# Reshaping an antibody against a fungal cytidine deaminase

The starting design is an antibody Fv whose heavy chain (HC) and light chain (LC) sit on a largely acidic face of a fungal cytidine deaminase.

Target: MSIPKYTDHNEVTEEEFVKLKGSVIKAKSLAYCPYSKFRVGCTIITESGEFINGANVENASYGAGICAERTAIVKAVSEGQTQFKAIAISGDTKNPITPCGICRQFIREFAPDIPVFMFNEDGEFIKVYLHDLLPLSFGPEDLGVRVSK

Starting design: VH: DVQLQESGPSLVKPSQTLSLTCSVTGDFVRRIRISWIRKFPGNRLEYMGFVNGNGDTYYNPSLKSRISITRDTSKNQYYLDLNSVTTEDTATYYCANNRFDYWGQGTLVTVSA VL: DIVLTQSPATLSVTPGNSVSLSCRASQSVEGNVHWYQQKSHESPRLLIKYANRLLSGIPSRFSGSGSGTDFTLSINSVETEDFGMYFCQQTYRYPFTFGGGTKLEIK

Here is the predicted structure of the unmutated complex.
């Protein structure tokens, strides 16, 4: 069980990291989670330098819900952005929250090597890379398709 | 692939405004960050600033608000204006993308009377 | 501003030998250092990002190491096409800064 975990933020500047941390924590307040009462926020930094926030949106039919990560990505893509530099996730837990398997594949479509910053409720974090969360993953290049990375 | 190309005058008189254009072509380039970097005689590189996809900017404080970086999204062009130039602004000017893995060819701008 | 000091300023080498180029930061930049090659009349070419990540298409004889304040670019078995200027850059804090460069030349 030993994927590499990191505590640096090499891929973003100090200024970007401070903003990322603040944004992802605030993004939790956007959650619609009446069934679990578990808030998750997500912030993406795009390669254009923009910050895109999302939060989980639950549904009475549980399979119809959408996670914070997918919410943020769909929002970014709908605004014409598919190139991502970093992604942060925060939940109301003492341990840093990790993306679920569906969200890992969804992120992989756009950014197979992206740093994923996972924050706990106190703003402590670990960083992992998506390729370590989803090893040997299937992607657009396996179908002969070129996308921005 | 992304391709960047700088254009503009090669000679500018002191006290005038140096104006350059970075033209961007290629895949997935509608909304990117563009940085401007210059290389002085003697091989010193200076980061000048950027404009983001949404129009937000950063400028190196060393340029004392003489700098303006803007964009025209309809043309996918990015502009550098440097006001009140002196001979010390003589340099080769480059534009580059956010990851610095694509650079334009560079354009030499000489500032002389 | 974070100052990057490259040494030596000039490095003369016989092709086939290995070299190491140094970049020292005035304060910690974690692993946020990148290495460029620039040949005469060309644009900078990114070789290594984040201290040790070799870009696709760059020969494996290039490698990078370091973190914090001390960084090294190594070229194993220098080839004639490797001669030129080498720059380090930090992107930890604005403004981004570059080192003064190391000229790699034939001995």
């Amino acid at each position: 069980m030993s994927i590499p975990k990191y505590t640096d933020h090499n891929e973003v500047t100090e200024e970007e990291f401070v903003k990322l941390k603040g944004s992802v924590i605030k993004a939790k307040s956007l959650a619609y989670c009446p069934y679990s009462k578990f808030r998750v926020g997500c912030t993406i930094i795009t390669e254009s330098g923009e910050f895109i926030n999302g939060a989980n949106v639950e549904n009475a039919s549980y399979g119809a819900g959408i996670c914070a990560e997918r919410t943020a990505i769909v929002k970014a893509v709908s605004e014409g952005q598919t190139q991502f530099k970093a992604i942060a996730i925060s939940g109301d837990t003492k341990n840093p929250i990790t993306p679920c398997g569906i969200c890992r594949q969804f992120i992989r479509e756009f950014a197979p090597d992206i740093p994923v910053f996972m924050f706990n409720e106190d703003g402590e974090f670990i960083k992992v890379y998506l390729h370590d969360l989803l090893p040997l993953s299937f992607g657009p290049e396996d179908l002969g398709v070129r996308v921005s990375k | 692939d992304v391709q960047l190309q700088e254009s503009g005058p090669s000679l500018v008189k002191p006290s005038q405004t140096l104006s350059l254009t970075c033209s961007v072509t290629g895949d997935f380039v509608r909304r990117i960050r563009i940085s401007w970097i210059r290389k002085f005689p003697g091989n010193r590189l200076e980061y000048m600033g950027f404009v983001n996809g949404n129009g937000d900017t950063y400028y190196n404080p060393s340029l004392k608000s003489r700098i303006s970086i803007t964009r025209d999204t309809s043309k996918n062009q990015y502009y550098l204006d440097l006001n009140s130039v002196t001979t010390e602004d003589t340099a080769t000017y480059y534009c580059a993308n956010n990851r610095f893995d694509y650079w334009g060819q560079g354009t030499l701008v000489t500032v002389s009377a | 501003d974070i100052v990057l000091t490259q040494s030596p300023a000039t490095l003369s080498v016989t092709p086939g030998n290995s070299v190491s180029l140094s970049c020292r930061a005035s304060q910690s930049v974690e692993g946020n250092v990148h290495w460029y090659q620039q040949k005469s009349h060309e644009s900078p070419r990114l070789l290594i990002k984040y201290a040790n990540r070799l870009l696709s298409g760059i020969p494996s004889r290039f490698s990078g190491s370091g973190s914090g304040t001390d960084f090294t670019l190594s070229i194993n078995s220098v080839e004639t096409e490797d001669f030129g200027m080498y720059f380090c850059q930090q992107t930890y804090r604005y403004p981004f800064t570059f080192g003064g460069g190391t000229k790699l030349e034939i001995k």

The HC loops gather around target residues E47 to E50, while the LC loops follow the stretch from D8 to E15. Antibody residues are marked HC or LC and numbered sequentially along each chain; unmarked residues belong to the target. All structures here are modeled, so every effect on binding is a prediction rather than a measurement. Each mutant is built on, and compared with, the best design so far, called the template.

## HC N to K at position 54, LC Y to K at position 50

HC N54 rests against E50, and LC Y50 against N10 and E11. Before ordering these lysines, should you expect them to hurt binding?

Yes, predicted binding suffers badly, and no reliable pose emerges. Nearby acids are evidently no guarantee that lysines will fit, though either mutation could be responsible.

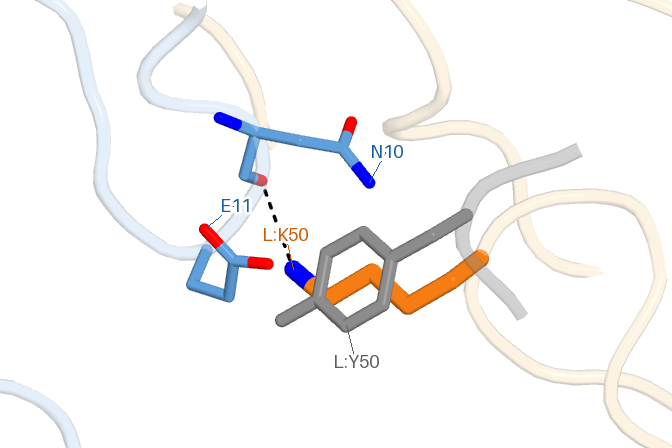
LC Y to K at position 50 beside N10 and E11, with the old side chain gray, the new one orange and target residues blue. Here and below, any dashes link polar atoms that lie close in one sampled model; the text follows the consensus of the predictions, so the two can differ.

## HC F to S at position 28, HC N to R at position 52

HC F28 lies on V147 and S148. HC N52 contacts S48 and G49, hydrogen bonding to the latter's backbone. Does this pair help or harm?

It harms predicted binding severely, leaving the placement uncertain. Serine may give up useful packing, or arginine may crowd the target loop.

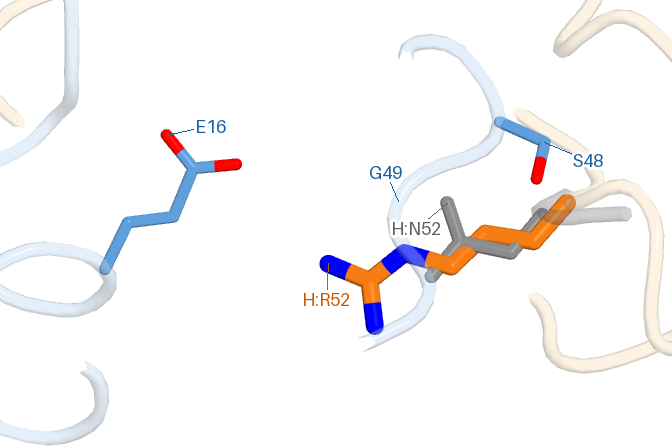
HC N to R at position 52, with E16, S48 and G49.

## HC R to F at position 33, LC T to I at position 91

HC R33 leans on S48, near the similarly charged K85, and LC T91 grazes T13. Do hydrophobic replacements make the antibody bind better?

No, it is predicted to bind far worse, with no convincing pose. Any relief from repulsion may be outweighed by putting greasy groups against a polar surface.

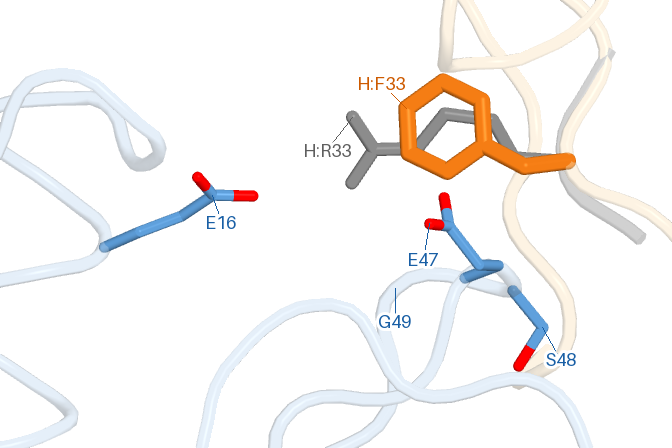
HC R to F at position 33, overlaid on the template's pose, with E16, E47, S48 and G49.

## HC N to H at position 54, LC Y to Q at position 92

HC N54 touches E50. LC Y92 lies against H9 and E14, sharing a backbone hydrogen bond with E14. How does predicted affinity change?

It falls steeply, and the model cannot settle on a complex. Losing the aromatic ring may matter, but histidine's effect cannot be separated from it.

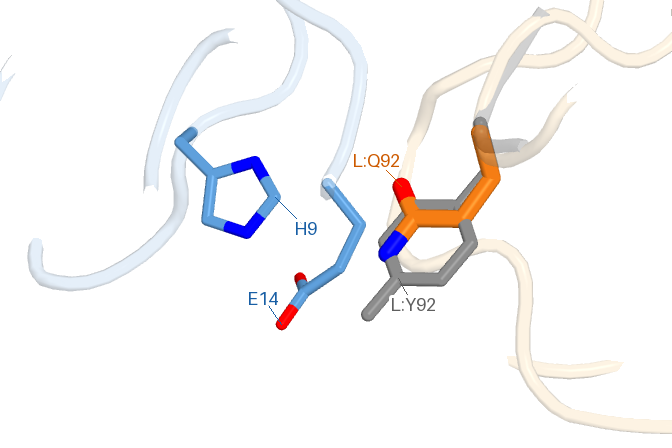
LC Y to Q at position 92, overlaid on the template's pose, with H9 and E14.

## HC I to L at position 32, HC N to Y at position 98

HC I32 only brushes S48, while HC N98 hydrogen bonds to E47's side chain and backbone. Would ordering this mutant cost you binding?

No, predicted binding improves greatly, and both mutations enter the template. HC Y98 hydrogen bonds to E16 and fits against E16, I45, E47, G49 and K85. HC L32 stays peripheral. HC R33 gains a backbone bond with E47, although LC contacts with H9 fade. The ring's broad reach is a plausible explanation, but leucine may contribute.

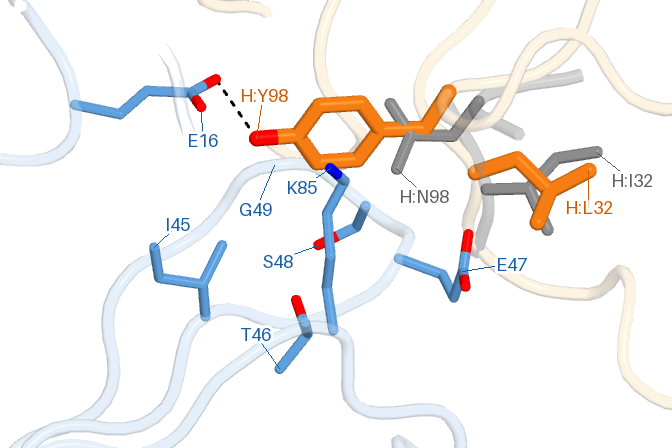
HC N to Y at position 98 and I to L at position 32, with E16, I45 through G49, and K85.

## HC N to G at position 52, LC Y to K at position 92

HC N52 nestles against S48 and G49, and LC Y92 now both touches and hydrogen bonds to E14. Is the exchange helpful or harmful?

Harmful, the model predicts. LC K92 forms a salt bridge with E14, but HC G52 scarcely reaches S48, and HC R31 loses its packing on S48 and Q81. The new charge pair apparently cannot repay those losses.

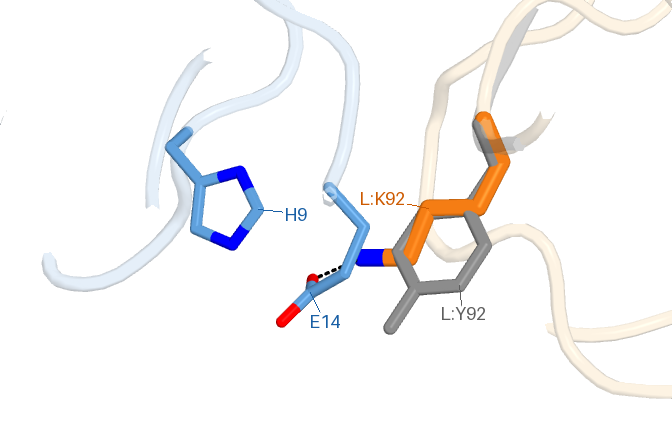
LC Y to K at position 92, with H9 and E14.

## HC N to Y at position 52

Here HC N52, which lies against S48 and G49, changes alone. Does a ring improve binding?

No, predicted binding is much worse, and no dependable pose is found. Alongside the arginine and glycine mutants, this suggests a site that needs filling but has little spare room.

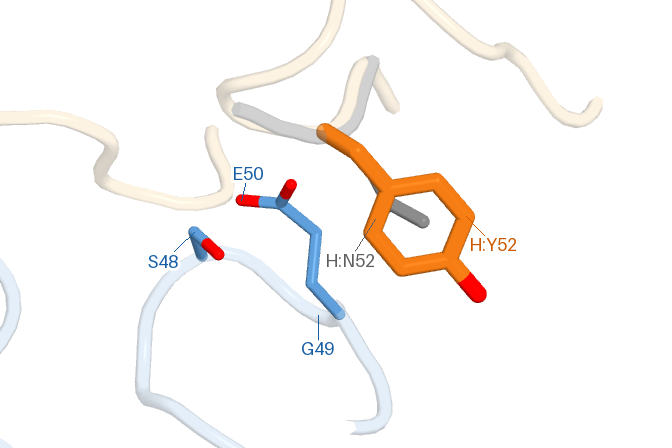
HC N to Y at position 52, overlaid on the template's pose, with S48, G49 and E50.

## LC F to W at position 96

LC F96 sits against T13. What does a larger ring do to predicted affinity?

It drops sharply, and the complex cannot be placed with confidence. Tryptophan is probably too bulky here.

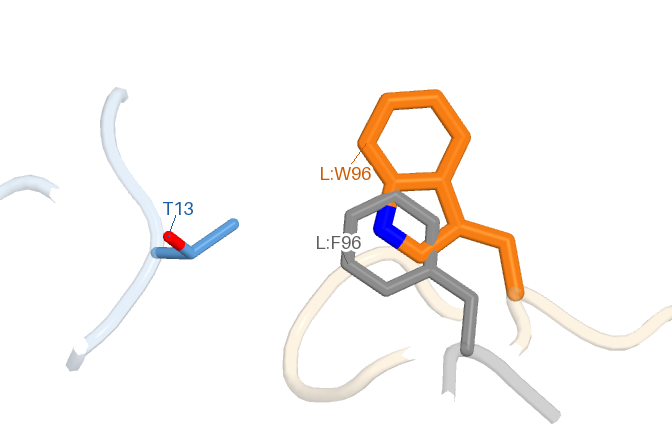
LC F to W at position 96, with T13.

## HC F to W at position 28

HC F28 now touches Q83 and S148. Before you order it, will tryptophan hurt binding?

Yes, predicted binding suffers. HC W28 keeps S148 but loses Q83, so the bigger ring seems to match this surface less well.

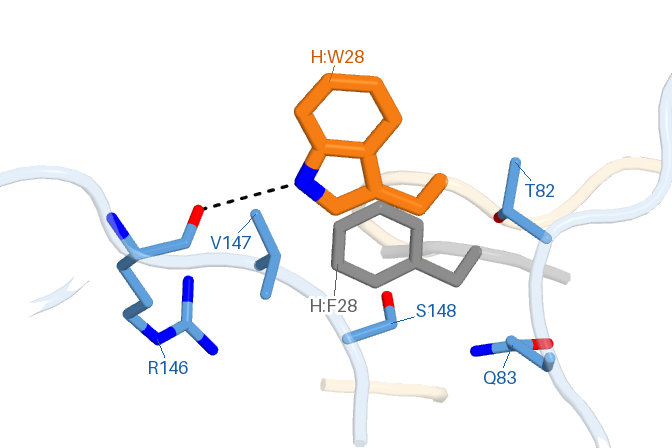
HC F to W at position 28, with T82, Q83, R146, V147 and S148.

## HC Y to W at position 98, HC R to L at position 99

HC Y98 spans E16, I45, E47, G49 and K85. HC R99 forms a salt bridge with E47, touches K85 and bonds to the F84 backbone, though it lies near K149's positive charge. Do these mutations help or harm?

They harm predicted binding. HC W98 retains most of the packing but loses E16, and HC L99 keeps only K85. The missing polar bonds probably matter, at either position or both.

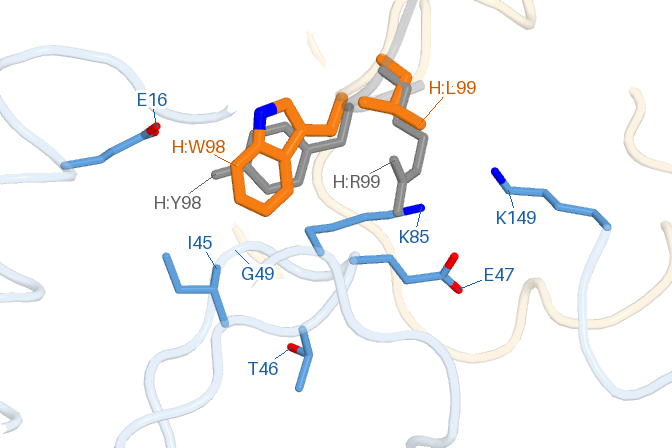
HC Y to W at position 98 and R to L at position 99, with E16, I45, T46, E47, G49, K85 and K149.

## HC R to T at position 30, HC Y to N at position 98

HC R30 has no lasting target contact, while HC Y98 reaches from E16 to K85. Does this mutant bind better?

No, it is predicted to bind worse. HC T30 makes no steady contact either, and HC N98 returns to E47 alone. HC R33 loses its backbone bond with E47 even though HC L32 remains. This points to tyrosine as a source of the earlier gain, without fully isolating it.

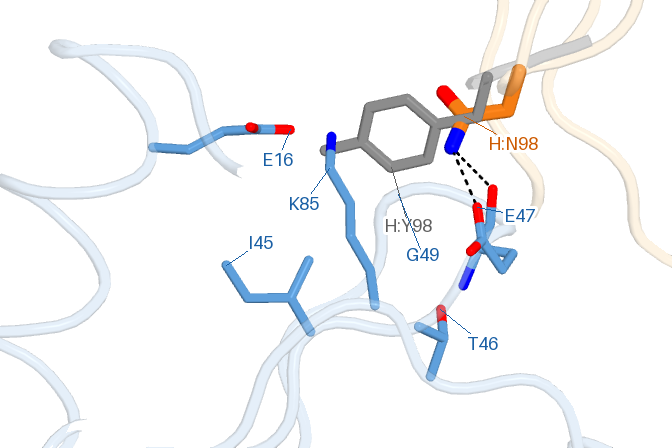
HC Y to N at position 98, with E16, I45, T46, E47, G49 and K85.

## LC N to D at position 32

LC N32 touches N10 and hydrogen bonds to the backbones of N10 and V12. Which way does predicted affinity move?

It falls a long way. The antibody adopts a different pose, with LC D32 forming a salt bridge to K149. Aspartate cannot donate the amide's hydrogen bonds, and its charge is probably unwelcome beside the original acidic stretch.

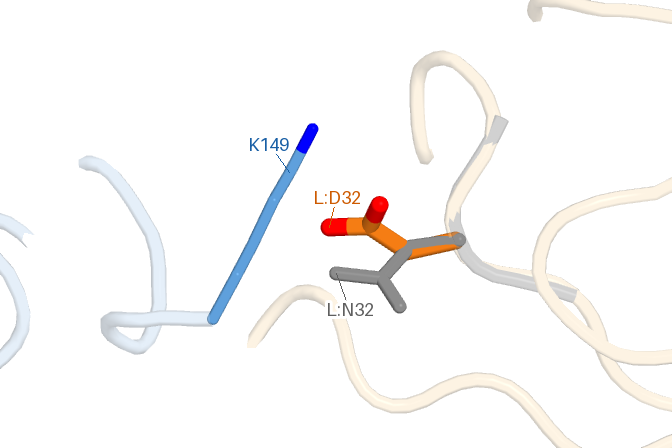
LC N to D at position 32, with the template overlaid on the new pose and K149 drawn.

## LC R to Y at position 93

LC R93 makes only glancing contact with E14 and E15. Would you lose binding by ordering tyrosine?

Yes, predicted binding suffers heavily. Yet LC Y93 settles against E14, and LC Y92 gains contact with H9. The contacts do not explain the loss; perhaps arginine's charge attracts these acids from a distance.

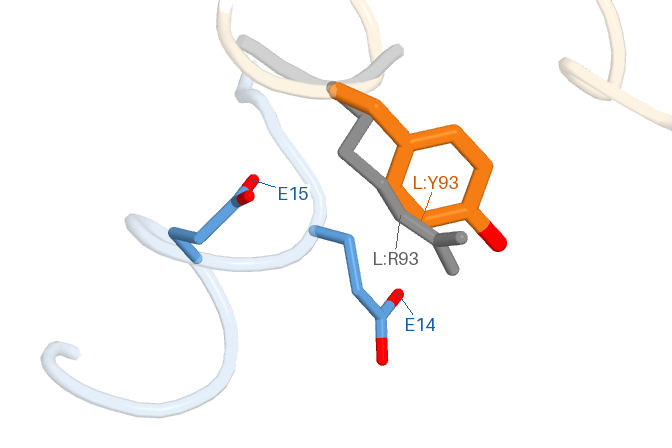
LC R to Y at position 93, with E14 and E15.

## LC N to G at position 32

LC N32 holds the N10 and V12 backbones through hydrogen bonds. Does removing its side chain help or harm?

It helps predicted binding, and glycine joins the template. LC G32 gives up those bonds and just skims N10, so direct contacts do not explain the gain. LC E30 is no longer close to E14, suggesting eased repulsion, which would also fit aspartate's poor showing.

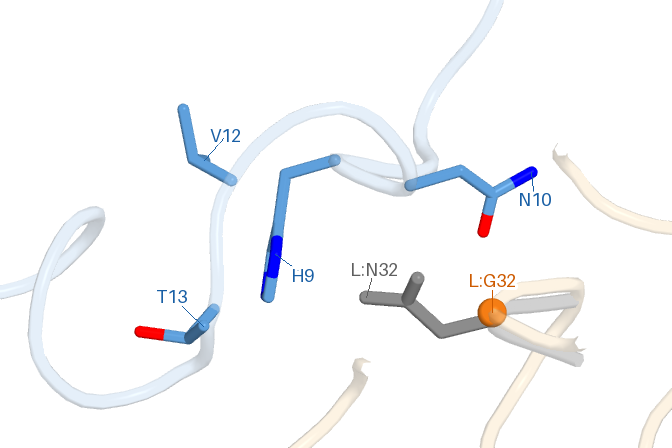
LC N to G at position 32, with H9, N10, V12 and T13.

## LC Y to F at position 94

LC Y94 lies on T13 and E15, bonds to E15 through its backbone, and hydrogen bonds to E16. Is binding better without the hydroxyl?

No, it is predicted to be worse. LC F94 keeps only the backbone bond, and HC N52 loses a hydrogen bond to G49. The hydroxyl probably anchors the ring by holding E16.

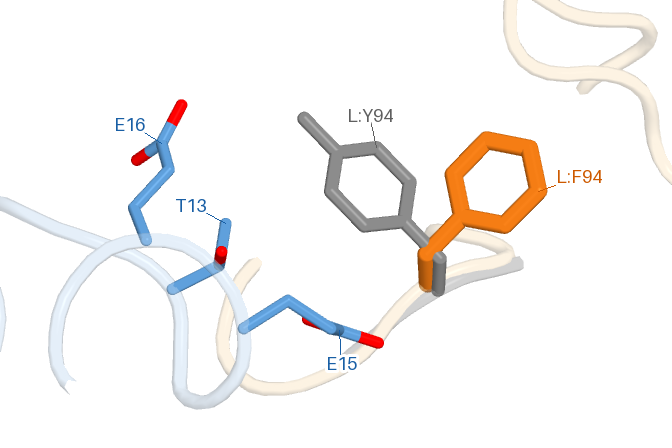
LC Y to F at position 94, with T13, E15 and E16.

## HC N to V at position 54, LC F to I at position 96

HC N54 contacts E50, and LC F96 contacts T13. What becomes of predicted affinity?

It falls. HC V54 still meets E50, but LC I96 loses steady contact, and HC N52 loosens its hold on S48 and G49. Isoleucine may be too short, though valine could share the blame.

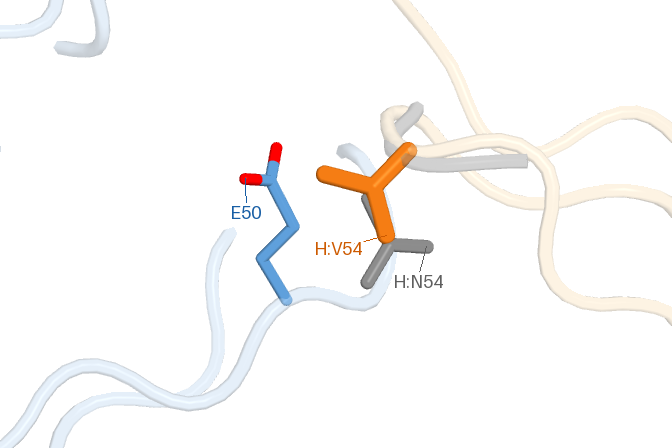
HC N to V at position 54, with E50.

## What this target wants from a binder

The best design carries HC I to L at position 32, HC N to Y at position 98 and LC N to G at position 32. It has a confidently modeled interface and is predicted to bind far better than the start.

Final design: VH: DVQLQESGPSLVKPSQTLSLTCSVTGDFVRRLRISWIRKFPGNRLEYMGFVNGNGDTYYNPSLKSRISITRDTSKNQYYLDLNSVTTEDTATYYCANYRFDYWGQGTLVTVSA VL: DIVLTQSPATLSVTPGNSVSLSCRASQSVEGGVHWYQQKSHESPRLLIKYANRLLSGIPSRFSGSGSGTDFTLSINSVETEDFGMYFCQQTYRYPFTFGGGTKLEIK

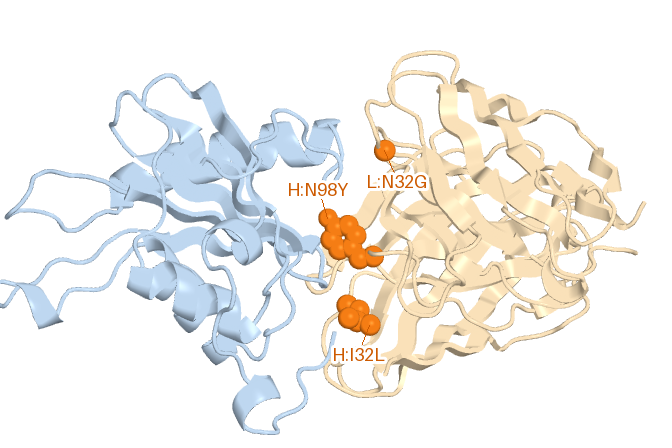
The whole final complex, with the target pale blue, the antibody pale orange and changed side chains as orange spheres.

The predictions favor tyrosines at HC 98 and LC 94, combining ring packing with hydrogen bonds to E16. They favor keeping the arginines that meet this acidic face: HC R31 at E50, HC R33 at E16, HC R99 at E47, LC R53 at E11 and LC R93 near E14 and E15. Of these, only LC R93 is tested alone.

Size matters too. The models prefer phenylalanine at HC 28 and LC 96, a compact asparagine at HC 52 and glycine at LC 32. HC N54, LC Y50 and LC Y92 look worth keeping, though their evidence comes from paired mutations.

The predictions argue against oversized rings, negative charge at LC 32, and trading established packing for a hoped-for salt bridge.